The target is a RidA family protein from a Pseudomonadota bacterium.

Target sequence: MGSHDRGTIEEQTRVCIELIRETLKDAGCTLNDVVKSMVWLKNRDDFPGFNSVYGEYFSEGPPARSALVCDFLIDIKVEIECTAYKPEN

Starting binder sequence: GDADLDRYFTLVRAYPGGPAVVLSPAEAAAELRILRDVLRAVAAARGFDLRNVSPEQREEIRRDMREVLAAMPPEARFPPPPR

Backbone model:
Amino acid sequence: MGSHDRGTIEEQTRVCIELIRETLKDAGCTLNDVVKSMVWLKNRDDFPGFNSVYGEYFSEGPPARSALVCDFLIDIKVEIECTAYKPEN
Amino acid sequence: GDADLDRYFTLVRAYPGGPAVVLSPAEAAAELRILRDVLRAVAAARGFDLRNVSPEQREEIRRDMREVLAAMPPEARFPPPPR
């Protein structure tokens, strides 16, 4: 299961984060609940475009982030994983 | 014990287009341990009771966790890369 496989790095990043937002919502969380994110990029040169869109979603008090360059088994530019904290109440 | 406190919070992993994954100790032991330990340490430092966390305390915990995780060496805060 991966991110959307079409478009520029900016378009793919936006789709990734919007889909993550929907997954978190199903679990009762928002993006503000995210404490950690992992980012994998196919091309190092895509970091500025990725980071511009990422910053639109994670502007105030952003999660701890690790970003790596790797090759993918499918034709995508970016993959994102978020981990959120939710108290049980 | 440590396991007793796990029932008072949930770590949720999310990927684009996938179902939310509730992280148990068995499913993400190394990552869950690090995040759990950081969460407990920041709550203890502020005197917060994890059994009864207010919305404001939740936000303070999130901010403190982010700060602590960002200051750790990468290998200490994230799992090793896939083999």
């Amino acid at each position: 299961m991966g991110s959307h496989d079409r478009g520029t790095i900016e378009e793919q990043t936006r789709v990734c984060i919007e889909l993550i937002r929907e997954t978190l919502k199903d679990a009762g969380c928002t993006l503000n609940d995210v404490v950690k994110s992992m980012v994998w990029l196919k091309n190092r040169d895509d970091f500025p475009g990725f980071n511009s869109v990422y910053g639109e979603y994670f502007s105030e008090g952003p999660p701890a982030r690790s970003a790596l360059v790797c090759d993918f088994l499918i034709d995508i530019k970016v993959e994102i994983e978020c981990t959120a904290y939710k108290p049980e109440n | 014990g440590d396991a007793d406190l796990d029932r008072y919070f949930t770590l949720v992993r999310a990927y684009p287009g996938g179902p939310a994954v509730v992280l148990s100790p068995a499913e993400a032991a190394a990552e869950l341990r690090i995040l759990r330990d950081v969460l407990r340490a920041v709550a203890a430092a502020r005197g917060f009771d994890l059994r009864n966390v207010s919305p404001e305390q939740r936000e303070e915990i999130r901010r403190d966790m982010r700060e602590v995780l960002a200051a750790m060496p990468p290998e200490a805060r994230f799992p090793p890369p896939p083999r």

All structures and binding effects described here come from prediction rather than measurement.

The first trial makes the change R58->Q in binder helix 3, where the arginine forms a salt bridge with target D33 and packs against target Y85 and P87. The variant is predicted to associate about as readily as the starting design, which remains the current lead. Glutamine keeps the packing without the salt bridge, suggesting that the charge is dispensable.

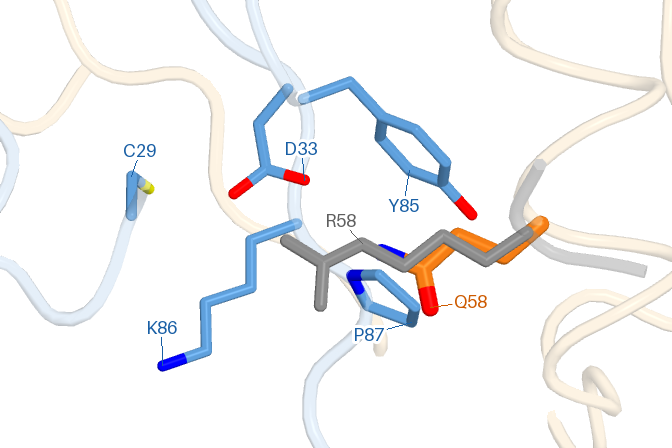
R58->Q near target D33, Y85 and P87, with the old side chain in gray, the new one in orange and target residues in blue. Each close-up shows one of several predicted models, with close polar atoms joined by dashes; only those that persist from model to model count as bonds in the text.

V12->I alters a residue of the binder's strand that touches target A27 and hydrogen-bonds, backbone to backbone, with target A84. Given this change, the model expects diminished binding. No reliable pose emerges, so any difficulty in fitting the extra carbon remains conjecture.

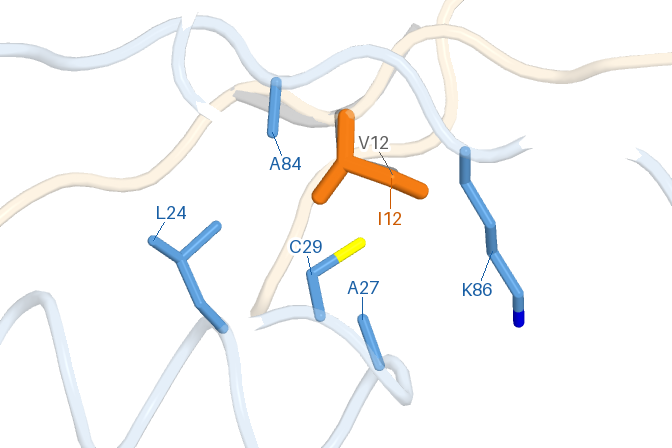
V12->I beside target L24, A27 and A84.

Further along the strand, A14->G removes a methyl group that rests on target T23 and L24, at a residue whose backbone pairs with target C82. The model indicates greatly enhanced binding, and this variant becomes the current lead. The pose shifts: binder G14 now pairs with target I80, and binder Y8 pairs with target K86 instead of E88 while packing against target Y85. Binder R7 gains a salt bridge to target E88. The strand has slipped by two residues, and the benefit probably comes from this new register.

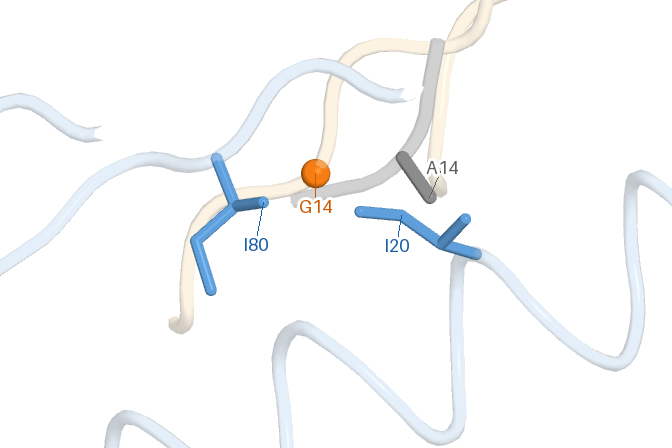
A14->G with target I20 and I80, the old binder superimposed on the new pose.

P74->V replaces a binder loop residue that has no persistent contact with the target. This form is predicted to grip about as tightly as the current lead, which is retained. Valine makes no lasting contact either, which probably explains the indifference.

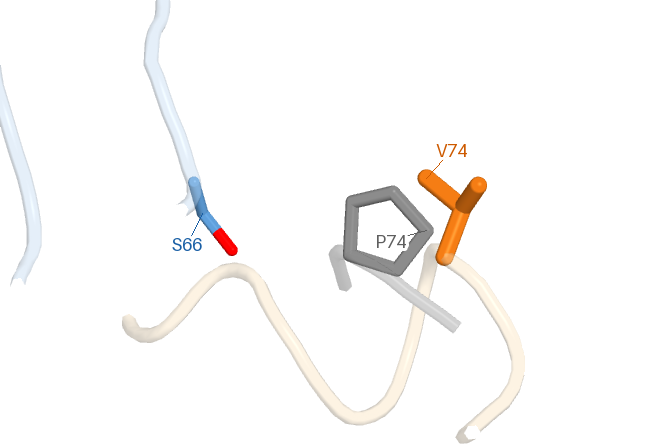
P74->V near target S66.

R66->F changes a helix 3 arginine that hydrogen-bonds to the backbone of target N32, V34 and G61 and lies against target V35 and P63. The predicted binding outlook is negative, and the change is dropped. Phenylalanine packs against target V35, G61 and P62, but its ring cannot donate hydrogen bonds, a likely drawback among backbone carbonyls. The salt bridge from binder R62 to target D33 also disappears.

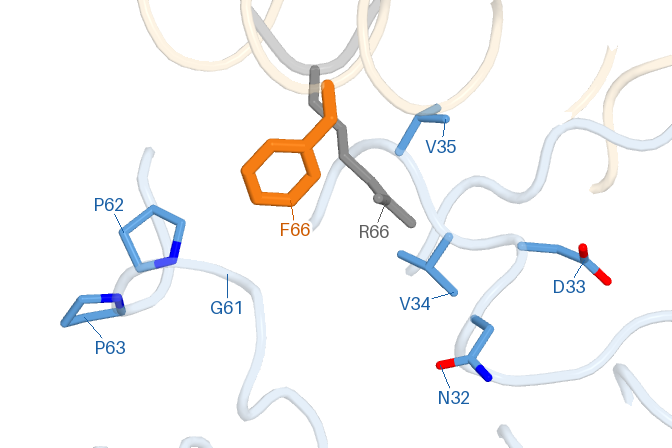
R66->F among target N32, V34, V35, G61, P62 and P63.

G14->T adds a side chain where the binder's glycine only pairs with the backbone of target I80. The computed verdict is a roughly equivalent binder, so glycine stays. Threonine preserves the pairing, adds a hydrogen bond to the same backbone and touches target C16 and I20, while the contacts of binder Y15 and P16 rearrange. The new register evidently does not require glycine.

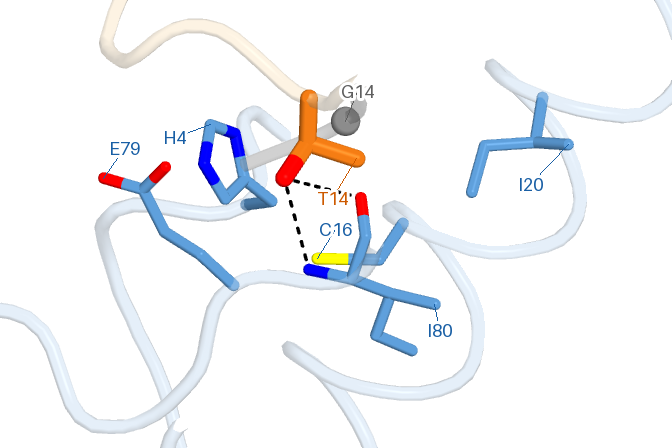
G14->T beside target C16, I20 and I80.

R77->K exchanges a binder loop arginine that packs against target K36 and hydrogen-bonds to target S66. The variant is predicted to associate about as readily as the current lead and is not adopted. Lysine retains only the hydrogen bond, so the packing seems to matter little.

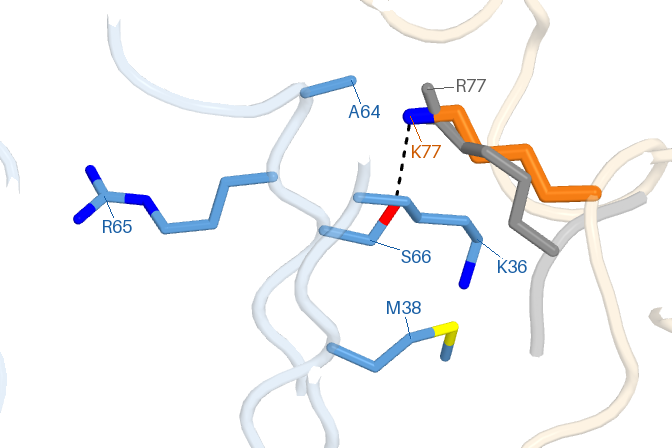
R77->K near target K36 and S66.

L11->Q affects a binder strand leucine lying against target T83. Here the model expects diminished binding, and leucine is kept. Glutamine still touches T83, and binder P16 gains contact with target R6, so the contacts do not explain the decline. A polar amide may be less suited to partial burial than leucine.

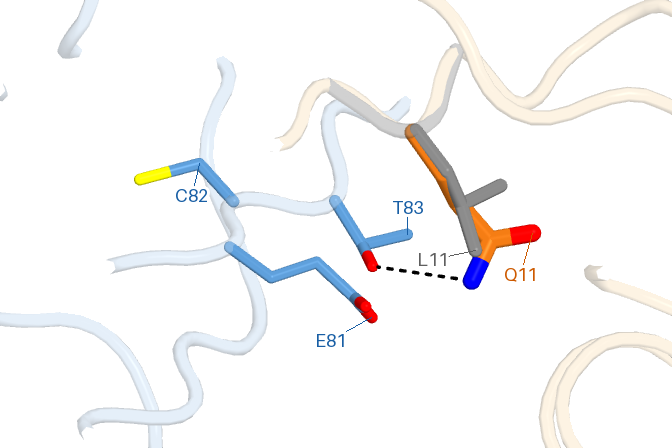
L11->Q beside target E81, C82 and T83.

R62->M replaces a helix 3 arginine that forms a salt bridge with target D33, hydrogen-bonds to the backbone of target N32 and packs against both and target V35. According to the model, this has little effect on binding, and the current lead stands. Methionine lies against target D33, V35 and Y85, and its long nonpolar chain may compensate for the lost polar bonds.

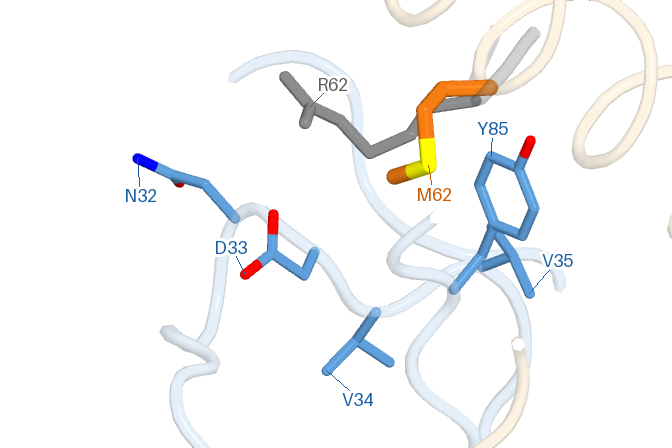
R62->M among target N32, D33, V35 and Y85.

F9->R changes a binder strand residue that packs against target Y85. This form is predicted to grip far less tightly and is discarded. The model finds no dependable pose. Plausibly, a flexible, charged side chain cannot replace an aromatic ring in the hydrophobic cluster around that tyrosine.

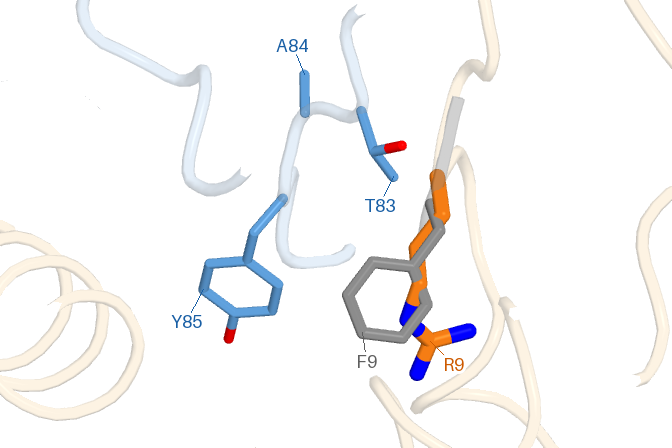
F9->R beside target T83, A84 and Y85.

T10->V alters the next binder residue, which touches target L24 and pairs with the backbone of target A84. The predicted outlook is about neutral, and threonine stays. Valine keeps both interactions and also reaches target A27 and K86. The two side chains share a branched shape, which appears to matter more than the hydroxyl.

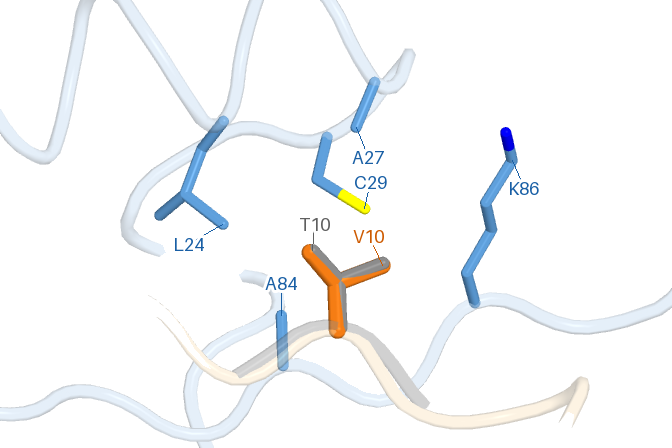
T10->V near target L24, A27, A84 and K86.

R13->K replaces a binder strand arginine that lies against target E81 and forms a salt bridge with it. The model rates the variant about equivalent, leaving the current lead in place. Lysine packs against target W40 and E81 and pairs its charge with target E79, apparently an even trade between neighboring glutamates.

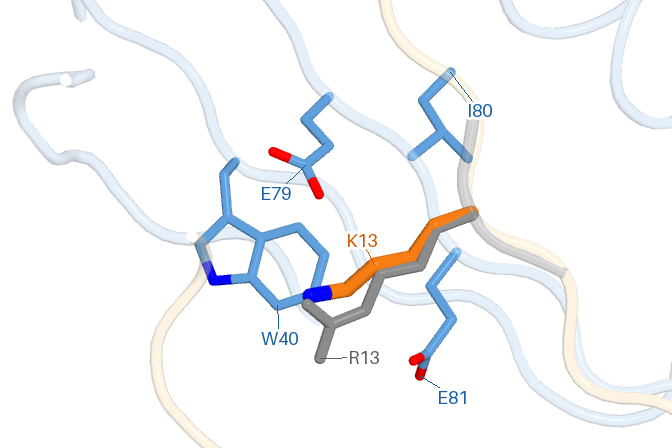
R13->K with target W40, E79 and E81.

R58->Q is next tried in the A14->G background, where the arginine forms a salt bridge with target D33 and touches target P87. The variant is predicted to associate more readily and becomes the current lead. Glutamine packs against both Y85 and P87 of the target, and binder R62 moves its backbone-directed hydrogen bond from target N32 to Y85, although binder R7 loses its salt bridge. The arginine already touched Y85 in the original pose, which may be why the same change brought no gain there.

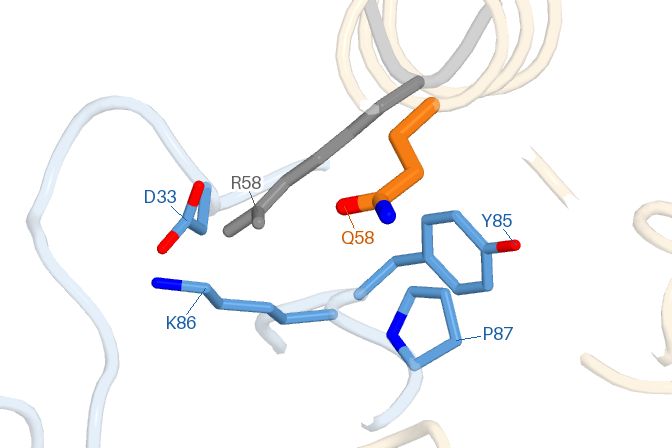
R58->Q beside target D33, Y85 and P87.

R13->N removes the binder charge that pairs with and packs against target E81. The model expects essentially unaltered binding, and the change is not kept. Asparagine hydrogen-bonds to target E79, which also gains a salt bridge from binder R83. A positive charge at position 13 therefore seems optional.

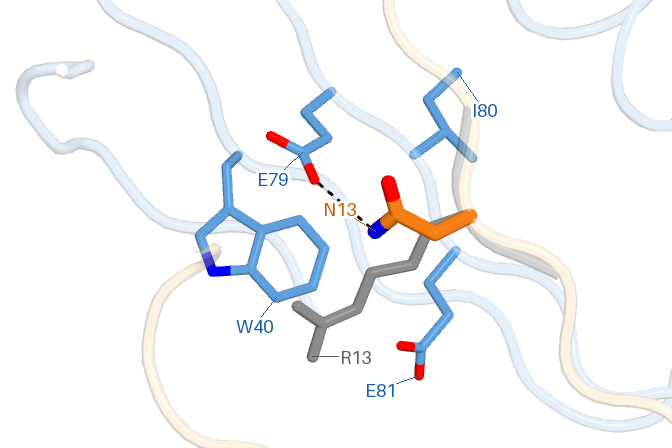
R13->N near target W40, E79 and E81.

I61->R changes a helix 3 isoleucine that packs against target Y85. The model points to greatly diminished binding, so isoleucine stays. Arginine makes no stable target contact, and binder R62 loses its hydrogen bond to the Y85 backbone. The tyrosine probably needs a nonpolar partner here.

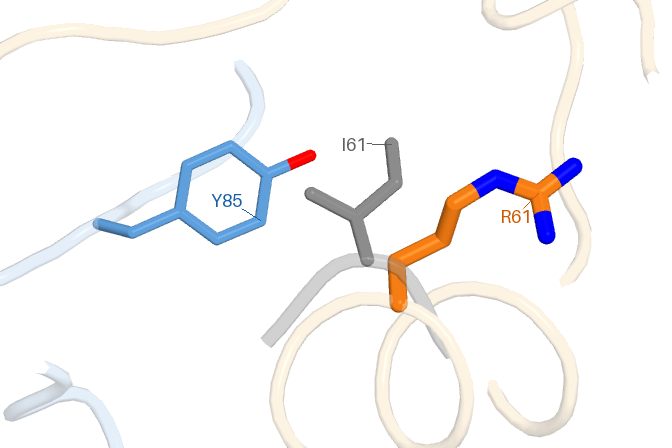
I61->R beside target Y85.

R66->K exchanges the binder arginine that hydrogen-bonds to the backbone of target N32, V34 and G61 and touches target V35 and P63. This form is predicted to grip about as tightly, and the current lead is unchanged. Lysine keeps the G61 bond and packs against target V35, P62 and P63. Set beside the phenylalanine result, this suggests that a flexible, positively charged donor suffices.

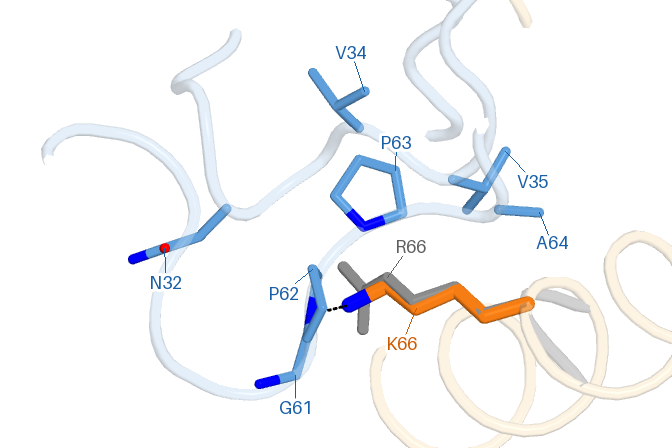
R66->K among target V35, G61, P62 and P63.

F78->L shrinks a binder loop residue that rests on target M38 and L68. The predicted outlook is roughly neutral, and phenylalanine is retained. Leucine only grazes these residues, implying that close packing here contributes little.

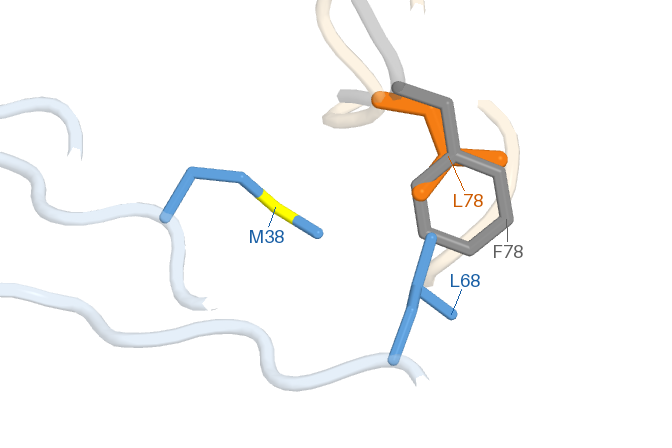
F78->L near target M38 and L68.

I61->P substitutes proline for the binder isoleucine lying against target Y85. The computed verdict is an impaired binder, and the change is set aside. Proline hardly reaches the tyrosine and may distort helix 3. New contacts, including binder M65 with target Y85, apparently fail to compensate.

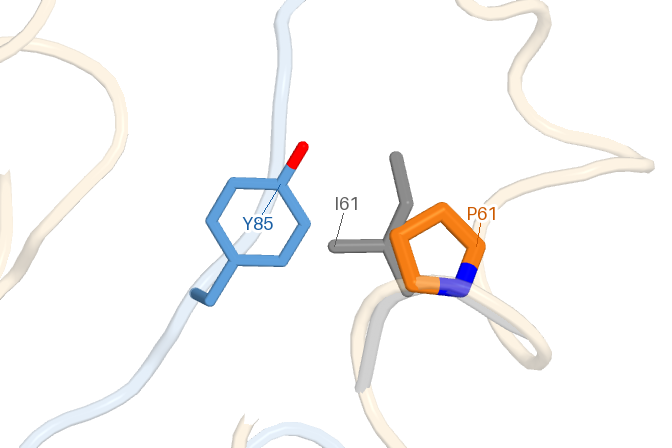
I61->P beside target Y85.

F78->Y adds a hydroxyl to the binder ring that sits on target M38 and L68. The variant is predicted to associate about as readily as the current lead and is not adopted. Tyrosine keeps only the M38 contact, again suggesting a tolerant site.

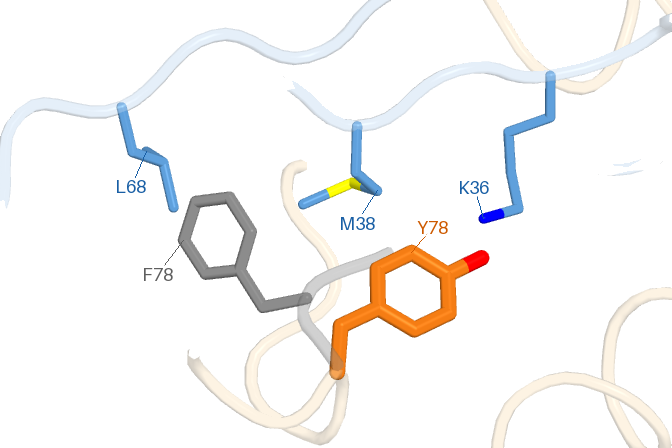
F78->Y near target K36, M38 and L68.

The best design overall is A14->G + R58->Q, which has a confidently modelled interface and is predicted to bind far better than the starting design.

Final binder sequence: GDADLDRYFTLVRGYPGGPAVVLSPAEAAAELRILRDVLRAVAAARGFDLRNVSPEQQEEIRRDMREVLAAMPPEARFPPPPR

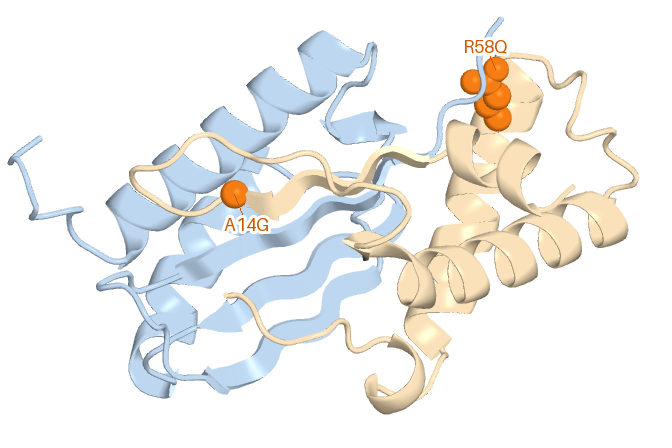
The final complex, with the target in pale blue, the binder in pale orange and the side chains that differ from the start as orange spheres.

The predictions favor a binder strand whose residues 8, 10, 12 and 14 pair with the backbone of target K86, A84, C82 and I80. Glycine or threonine suits position 14, and threonine or valine suits position 10. Valine at 12 lies against target I20, T23 and L24; isoleucine was disfavored there, though tested only in the original register. The predictions also favor hydrophobic side chains around target Y85 and T83, supplied by binder F9, I61 and L11, with glutamine at 58 against target Y85 and P87. Position 66 does best with arginine or lysine reaching the target backbone near G61.

The salt bridges from binder positions 13, 58 and 62 appear individually expendable, and loop positions 74, 77 and 78 tolerate the changes tried. The main things to avoid, by these predictions, are arginine at 9 or 61, proline at 61, glutamine at 11 and phenylalanine at 66.